# Editing a Minibinder Against a Bacterial Polyketide Cyclase

A protein surface made largely of loops and rich in aspartate and glutamate poses an awkward chemical problem. Its carboxylates are already well solvated, so a binder must repay the cost of displacing water, while the prolines and glycines between them offer little nonpolar surface to bury. The site considered here, on a bacterial polyketide cyclase, was of this kind.

Target sequence: MTERTVRHATIVVERRLGAPPTRVFAAWANSDERRRWDVPGDDWVVAEHEQDFRVGGRERSRFGPPGDPAYLSDGVFLDIVPDTRIISAGTMHDHDAPVTATLFTVEFYPDGRGTRLVLTDQSAFFGGETESDRKAGWGEIVDRLSTYLERAKEG

The starting design was an 87-residue minibinder that faced the site with two helices.

Starting sequence: GRRPGETAGEQRRRLRRERREIVRAKFADFVRRFGRFLAGLPEFMAERGQADDPELFARYVEKQLRRSFRMFLNRTRFAIAVLLAAD

Co-folded model of the target and the binder:
Amino acid sequence: MTERTVRHATIVVERRLGAPPTRVFAAWANSDERRRWDVPGDDWVVAEHEQDFRVGGRERSRFGPPGDPAYLSDGVFLDIVPDTRIISAGTMHDHDAPVTATLFTVEFYPDGRGTRLVLTDQSAFFGGETESDRKAGWGEIVDRLSTYLERAKEG
Amino acid sequence: GRRPGETAGEQRRRLRRERREIVRAKFADFVRRFGRFLAGLPEFMAERGQADDPELFARYVEKQLRRSFRMFLNRTRFAIAVLLAAD
């Protein structure tokens, strides 16, 4: 055995958002909103998104480049504390191939009129994605969430 | 791992062939998937009011090409690592 075929990492992304915790939490709790921001790039699409937002409920998202949205994230909510914390666990597939298994935590801390968001991704990587790729992806997703929330104020 | 009756030299030749096959397959997949992206990009841009913007089109193409090629490299390295772990 010359190299391991699985790697484990914990990734933390922290951002200050301009919306209060109740608003940021709502953007996570609402499938129609998640479709608008929960993808790592403004050049990708969310082709499908569904969630049963309760402990034990499932969530599912298909996303990726236009014409080839082959990533499938599938998970279950493990803990939901309104306006405060969400914990879920799941897998991601690229087409039919599983690539990661993840324990995911997002926390919403009051920070003035806004929110200090702390996102923690604890993953096993076994399909070619790296820890660096995943961290960059989460950074892009949270930056998109920030933009989405600012535009929603204008509406 | 080494197959029954296989010499070390035969194993090396088999693994070299299998590596080349992995690279060929992953590259073909990258080309096919990037082609699907190119086919979908005009409608994506039109839906966002970005039709007839060739500079933005080029930026989308460049960004996705860079990302897709990086993914091809990472997936190829992983598949080769899986092959070698079986030995």

All structures and effects on binding were computed rather than measured. Each variant was built from the best design so far, called the parent sequence, and compared with it. Edits were carried forward only when they improved the prediction.

1. G40P, in helix 1 of the binder, was predicted to weaken binding greatly. The glycine had only grazed the target's loop residues P66 and G67, and with proline the binder could not be placed reliably. Proline lacks the amide hydrogen needed for helical hydrogen bonding, so a distorted helix was a likelier cause than the loss of such light contact.

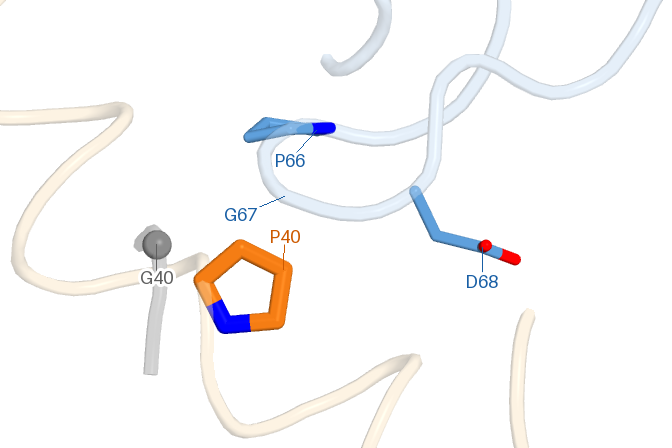
G40P near target P66, G67 and D68, with the variant laid onto the parent's pose, the old residue in gray, the new in orange and the target's residues in blue. Each close-up shows one of several predicted models, with close polar atoms joined by dashes; the text goes by what most predictions agree on, which may be fewer bonds.

2. Carrying K63E in helix 2, the binder formed a far weaker predicted interaction than the parent sequence. The lysine had made salt bridges with target D42 and D43 and had rested against D43. The variant had no dependable bound structure, plausibly because a carboxylate facing this acidic loop turned attraction into repulsion.

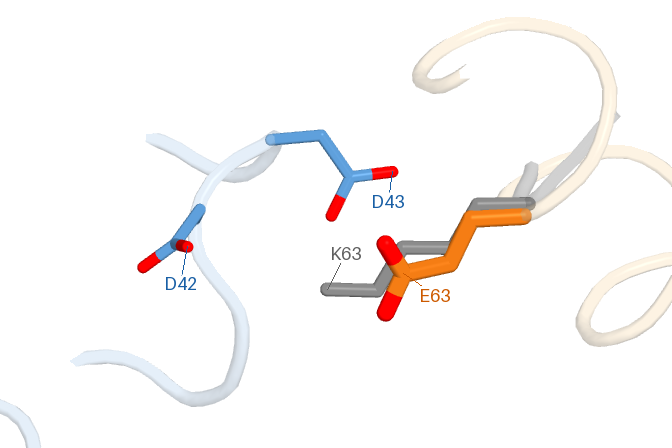
K63E beside target D42 and D43.

3. The binder with R75V, in helix 2, was predicted to underperform the parent sequence by a wide margin. The arginine had formed a hydrogen bond to Y71 and a salt bridge with D94, both on strands of the target. No credible complex emerged with valine, whose short, branched hydrocarbon side chain could supply neither interaction.

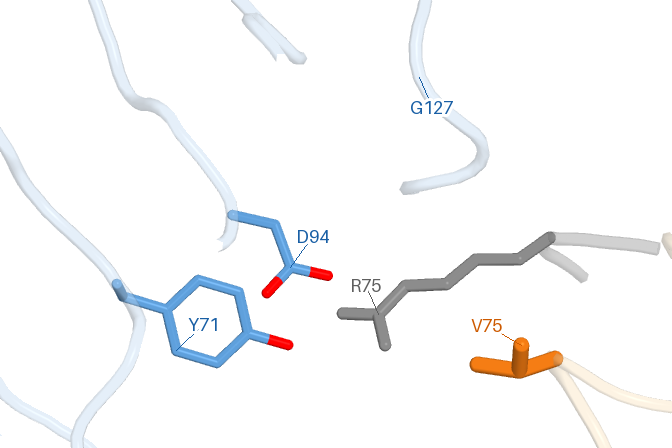
R75V laid onto the parent's pose, with target Y71, D94 and G127.

4. F37H, in helix 1, left the predicted hold on the target about as it was. Phenylalanine had lain against target P66, whereas histidine lay against the neighboring P65. Flat rings pack well against proline, and one such pairing apparently substituted for the other. The edit was not kept.

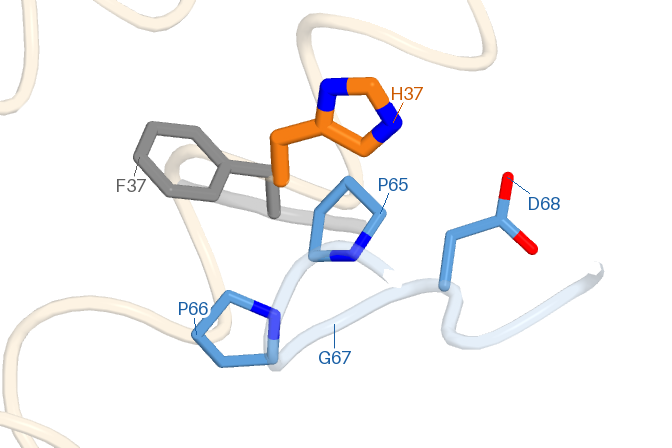
F37H beside target P65, P66, G67 and D68.

5. The computed effect of R75M was to weaken binding severely, and the binder's position on the target became uncertain. Methionine is long, flexible and comfortable in a helix, yet it could not reproduce arginine's bonds to target Y71 and D94. Taken with the valine result, this suggested that the position needed charge and hydrogen-bond donors, and that length alone was insufficient.

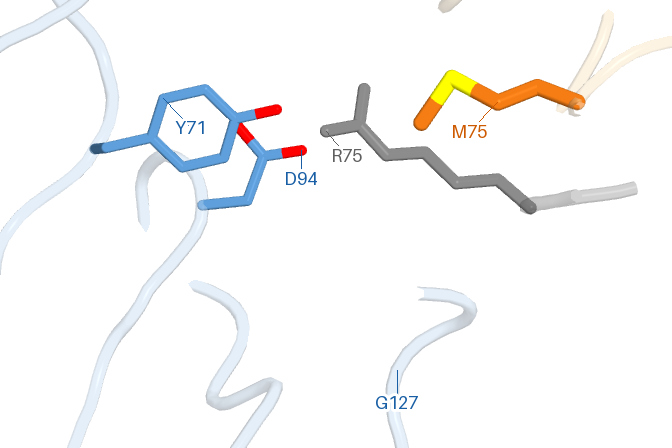
R75M superimposed on the parent's pose, with target Y71, D94 and G127.

6. With F78R in helix 2, the modelled interaction roughly matched that of the parent sequence. The phenyl ring had covered target T5 and the loop residues F126, G127 and G128. Arginine still touched T5 and F126 and added a hydrogen bond to the backbone of T5, which may have offset the reduced packing. The starting design remained the parent sequence.

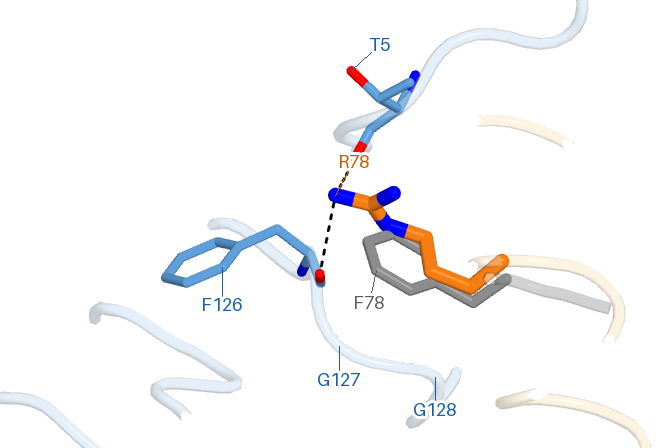
F78R with target T5, F126, G127 and G128.

7. The binder with N74G, in helix 2, was predicted to outbind the parent sequence. Asparagine had formed a hydrogen bond to target D133, while glycine merely brushed target G128. The gains appeared elsewhere: binder Y60 settled against target D42, and binder K63 and R67 each formed a salt bridge with E140 on a target helix. Glycine usually destabilizes a helix, but removing this side chain may have let helix 2 sit more favorably among the target's carboxylates. N74G was carried forward.

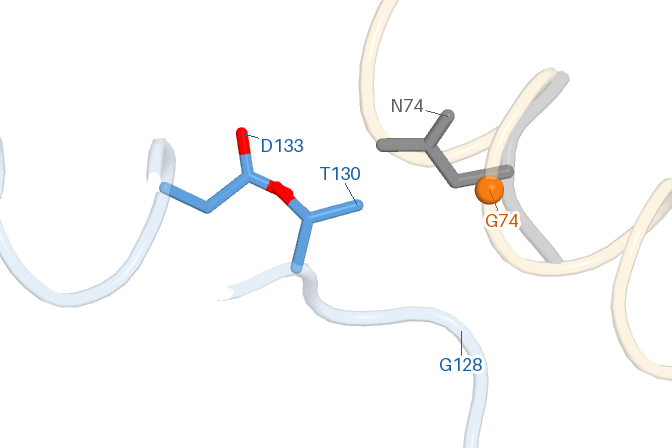
N74G near target G128, T130 and D133.

8. V82R, near the end of helix 2, loosened the predicted hold relative to the new parent sequence. Both valine and arginine lay against target T5. Elsewhere, binder R33 and R36 gained hydrogen bonds to target H95, while binder Y60 lost its contact with target D42. These mixed changes did not clearly explain the decline.

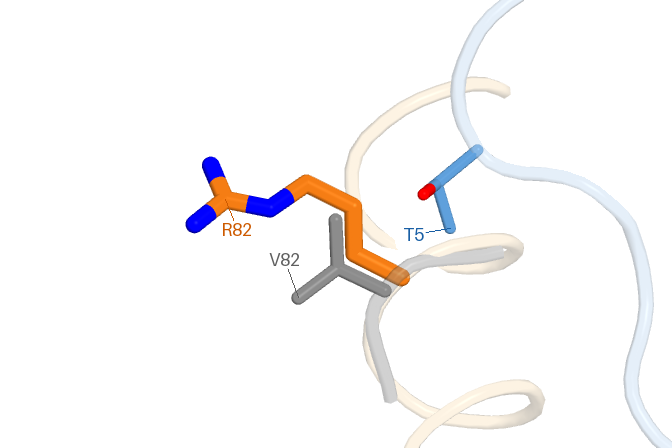
V82R beside target T5.

9. Together, R33A and K63E were predicted to weaken binding greatly, and no reliable complex was obtained. In the parent sequence, R33 on helix 1 had paired with target D94, and K63 with target D42, D43 and E140. The charge reversal had already been very damaging alone, so it could have accounted for the result, and the cost of R33A remained unknown.

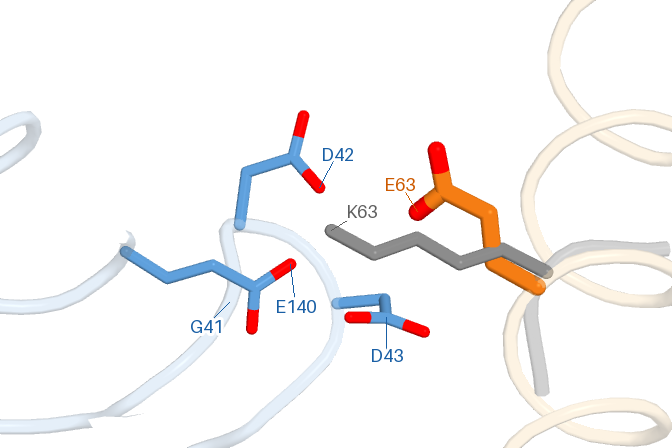
K63E laid onto the parent's pose, with target G41, D42, D43 and E140.

10. Carrying F44R and F78R, the binder formed a much weaker computed interaction than the parent sequence and found no well-defined position. Binder F44, on helix 1, had nestled among target D43, V45 and P66, while binder F78 had covered target T5, F126 and G127. Suspicion fell on F44R, which put a charged group against largely nonpolar valine and proline surfaces. However, F78R had been tolerated only in an earlier background, so the blame could not be assigned.

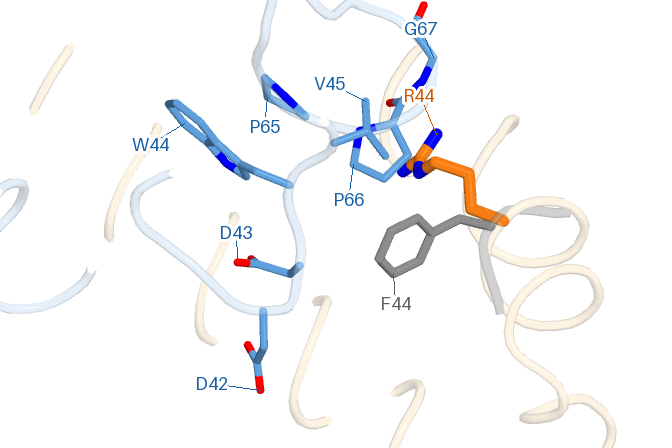
F44R overlaid on the parent's pose, with target D42, D43, W44, V45, P65, P66 and G67.

11. The binder with G40I and R59N approximately matched the parent sequence in predicted binding. Isoleucine packed against target P66, which glycine had hardly reached, while asparagine on helix 2 gave up the arginine's salt bridge to target D42. Binder F37 also lost contact with target P65, and binder K63 lost its bridge to target D42 and its packing against D43. Gains and losses may have cancelled, and neither edit was kept.

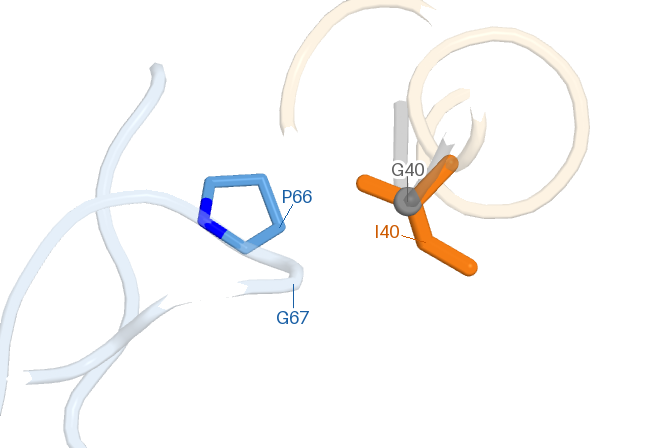
G40I beside target P66 and G67.

12. R67S, in helix 2, left the modelled hold far looser than that of the parent sequence. Arginine had bridged target D43 and E140, donated a hydrogen bond to the backbone of target P40 and lain against target W44. Serine made no lasting contact. Binder K63 also lost its bridges to target D42 and E140, and binder Y60 lost its contact with D42, suggesting that the long arginine had helped to position its neighbors.

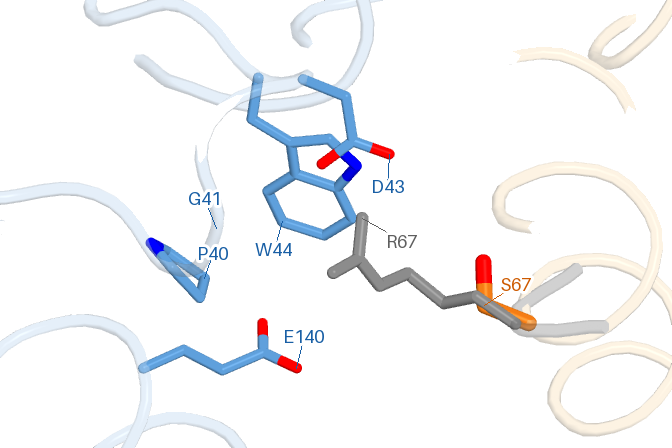
R67S among target P40, G41, D43, W44 and E140.

13. The predicted effect of R75F with L84A, both in helix 2, was a large loss of binding. The arginine had bonded to target Y71 and D94, and the leucine had touched target E3; the variant could not be positioned with confidence. Although L84A was not tested alone, the result agreed with the valine and methionine variants, as another nonpolar residue at binder position 75 left D94 without that charged partner.

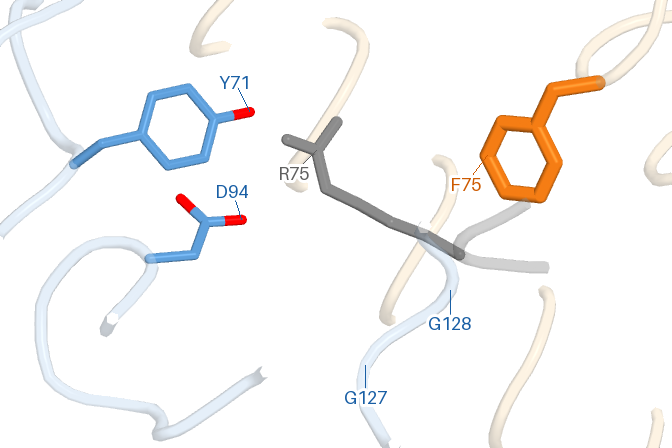
R75F laid onto the parent's pose, with target Y71, D94, G127 and G128.

14. With F37L and K63H, the predicted interaction was far weaker than that of the parent sequence, and no trustworthy complex emerged. The phenylalanine had packed against target P65 and P66, and the lysine had paired with target D42, D43 and E140. Histidine is shorter than lysine and mostly uncharged at neutral pH, while leucine lacks a flat ring. Either change, or both, could have been responsible.

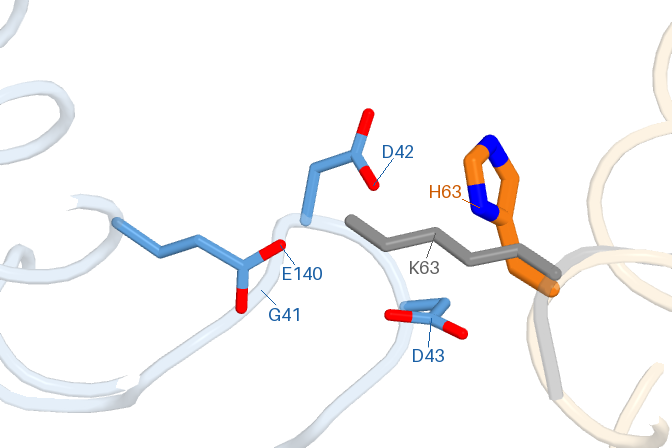
K63H superimposed on the parent's pose, with target G41, D42, D43 and E140.

15. The binder with F37Y and A81R was predicted to outbind the parent sequence. Tyrosine preserved the ring contacts with target P65 and P66 and also reached target D43, packing against it and forming a hydrogen bond. On helix 2, alanine had scarcely touched target E3, R4 and T5, whereas arginine lay along E3 and R4 and formed a salt bridge with E3. The improvement came even though binder K63 lost its contacts with target D42 and D43. Each edit gave a target carboxylate a new partner, so neither could be credited alone. Both joined N74G in the parent sequence.

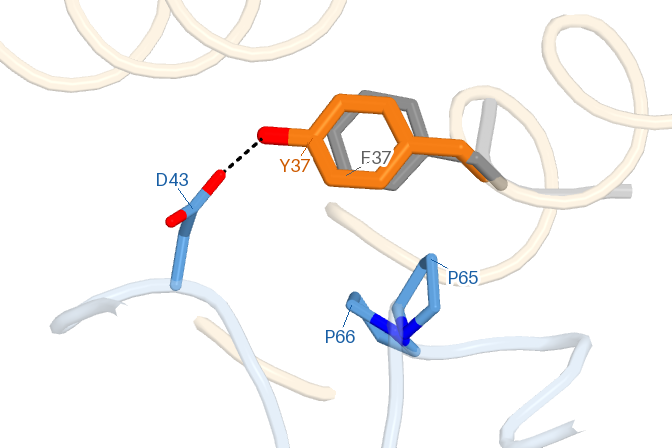
F37Y with target D43, P65 and P66.

16. G40A left the computed hold essentially as it was. The added methyl group rested on target P66, where glycine had only skimmed the loop, and binder Q64 gained contact with target P65. As in the isoleucine variant, there appeared to be room for a side chain but little reward for supplying one. The glycine was retained.

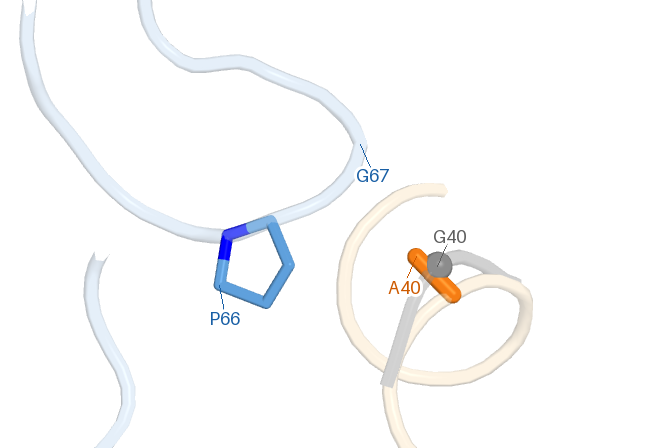
G40A next to target P66 and G67.

17. F78R, now made in the current parent sequence, was predicted to weaken binding. Arginine touched target F126 and G127 and formed a hydrogen bond to the F126 backbone, but gave up the ring's contacts with target T5 and G128. Binder A85 also lost contact with target E3. In variant 6, where the same edit was neutral, arginine had kept hold of T5, so poorer contact with the target's N-terminal segment may explain the difference. The phenylalanine stayed.

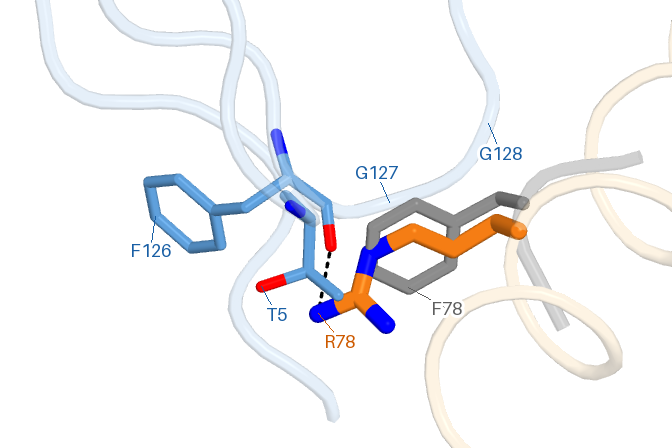
F78R beside target T5, F126, G127 and G128.

18. Carrying F57Y and V82R in helix 2, the binder formed a predicted interaction about equal to that of the parent sequence. Neither ring at binder position 57 made steady contact with the target, and arginine lay against target T5 as valine had. V82R had been unfavorable in variant 8, and the contacts did not reveal whether F57Y or the changed background made the difference. Neither edit was kept.

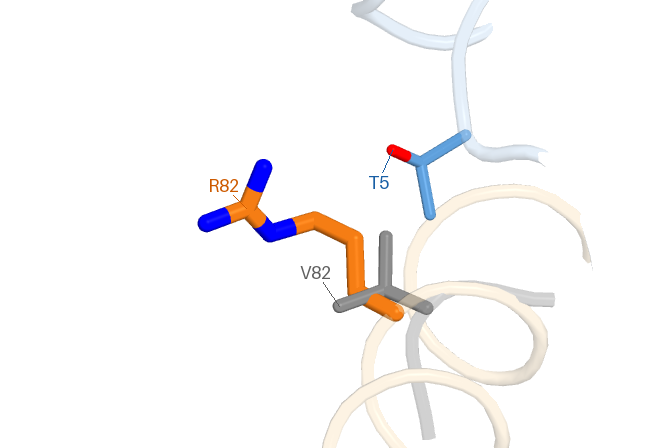
V82R next to target T5.

The best design was variant 15, which combined F37Y, N74G and A81R. Its interface was modelled with confidence, and its predicted binding was far better than that of the starting design.

Final sequence: GRRPGETAGEQRRRLRRERREIVRAKFADFVRRFGRYLAGLPEFMAERGQADDPELFARYVEKQLRRSFRMFLGRTRFAIRVLLAAD

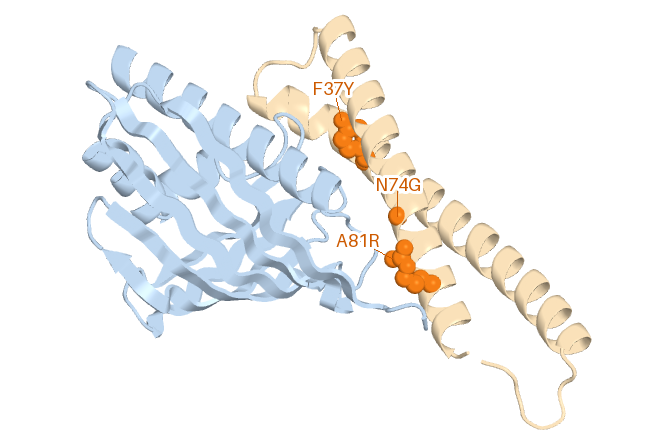
The final complex, with the target in pale blue, the binder in pale orange and the side chains that differ from the start as orange spheres.

For this target, the predictions favored long, positively charged side chains facing the carboxylates. The clearest cases were binder R75, against target Y71 and D94, and binder R67, against target D43 and W44. Binder K63 also appeared to need its positive charge, although its partners shifted from target D42 and D43 to E140. Binder R33 and R36 paired with target D94 and D68, respectively, but their contributions were never isolated.

Aromatic residues supplied much of the modelled packing, with binder F44 against target V45 and P66, binder Y60 against target D42 and D43, and binder F78 across target T5 and the loop from F126 to G128. The predictions also preferred glycine to asparagine at binder position 74. They favored binder Y37 and R81 as a pair, the first placing a hydrogen-bonding ring against target D43, P65 and P66, and the second a positive charge beside target E3.

The changes to avoid in the binder, by these predictions, were a nonpolar residue at position 75, an acid at 63, a short side chain such as serine at 67 and proline at 40. Nor did positive charge help everywhere: variants with arginine at 78 or 82 were at best neutral, and the one with arginine at both 44 and 78 fared far worse. The predictions favored cations where they could reach a target carboxylate, and aromatic or other nonpolar side chains where the target offered mainly uncharged surface.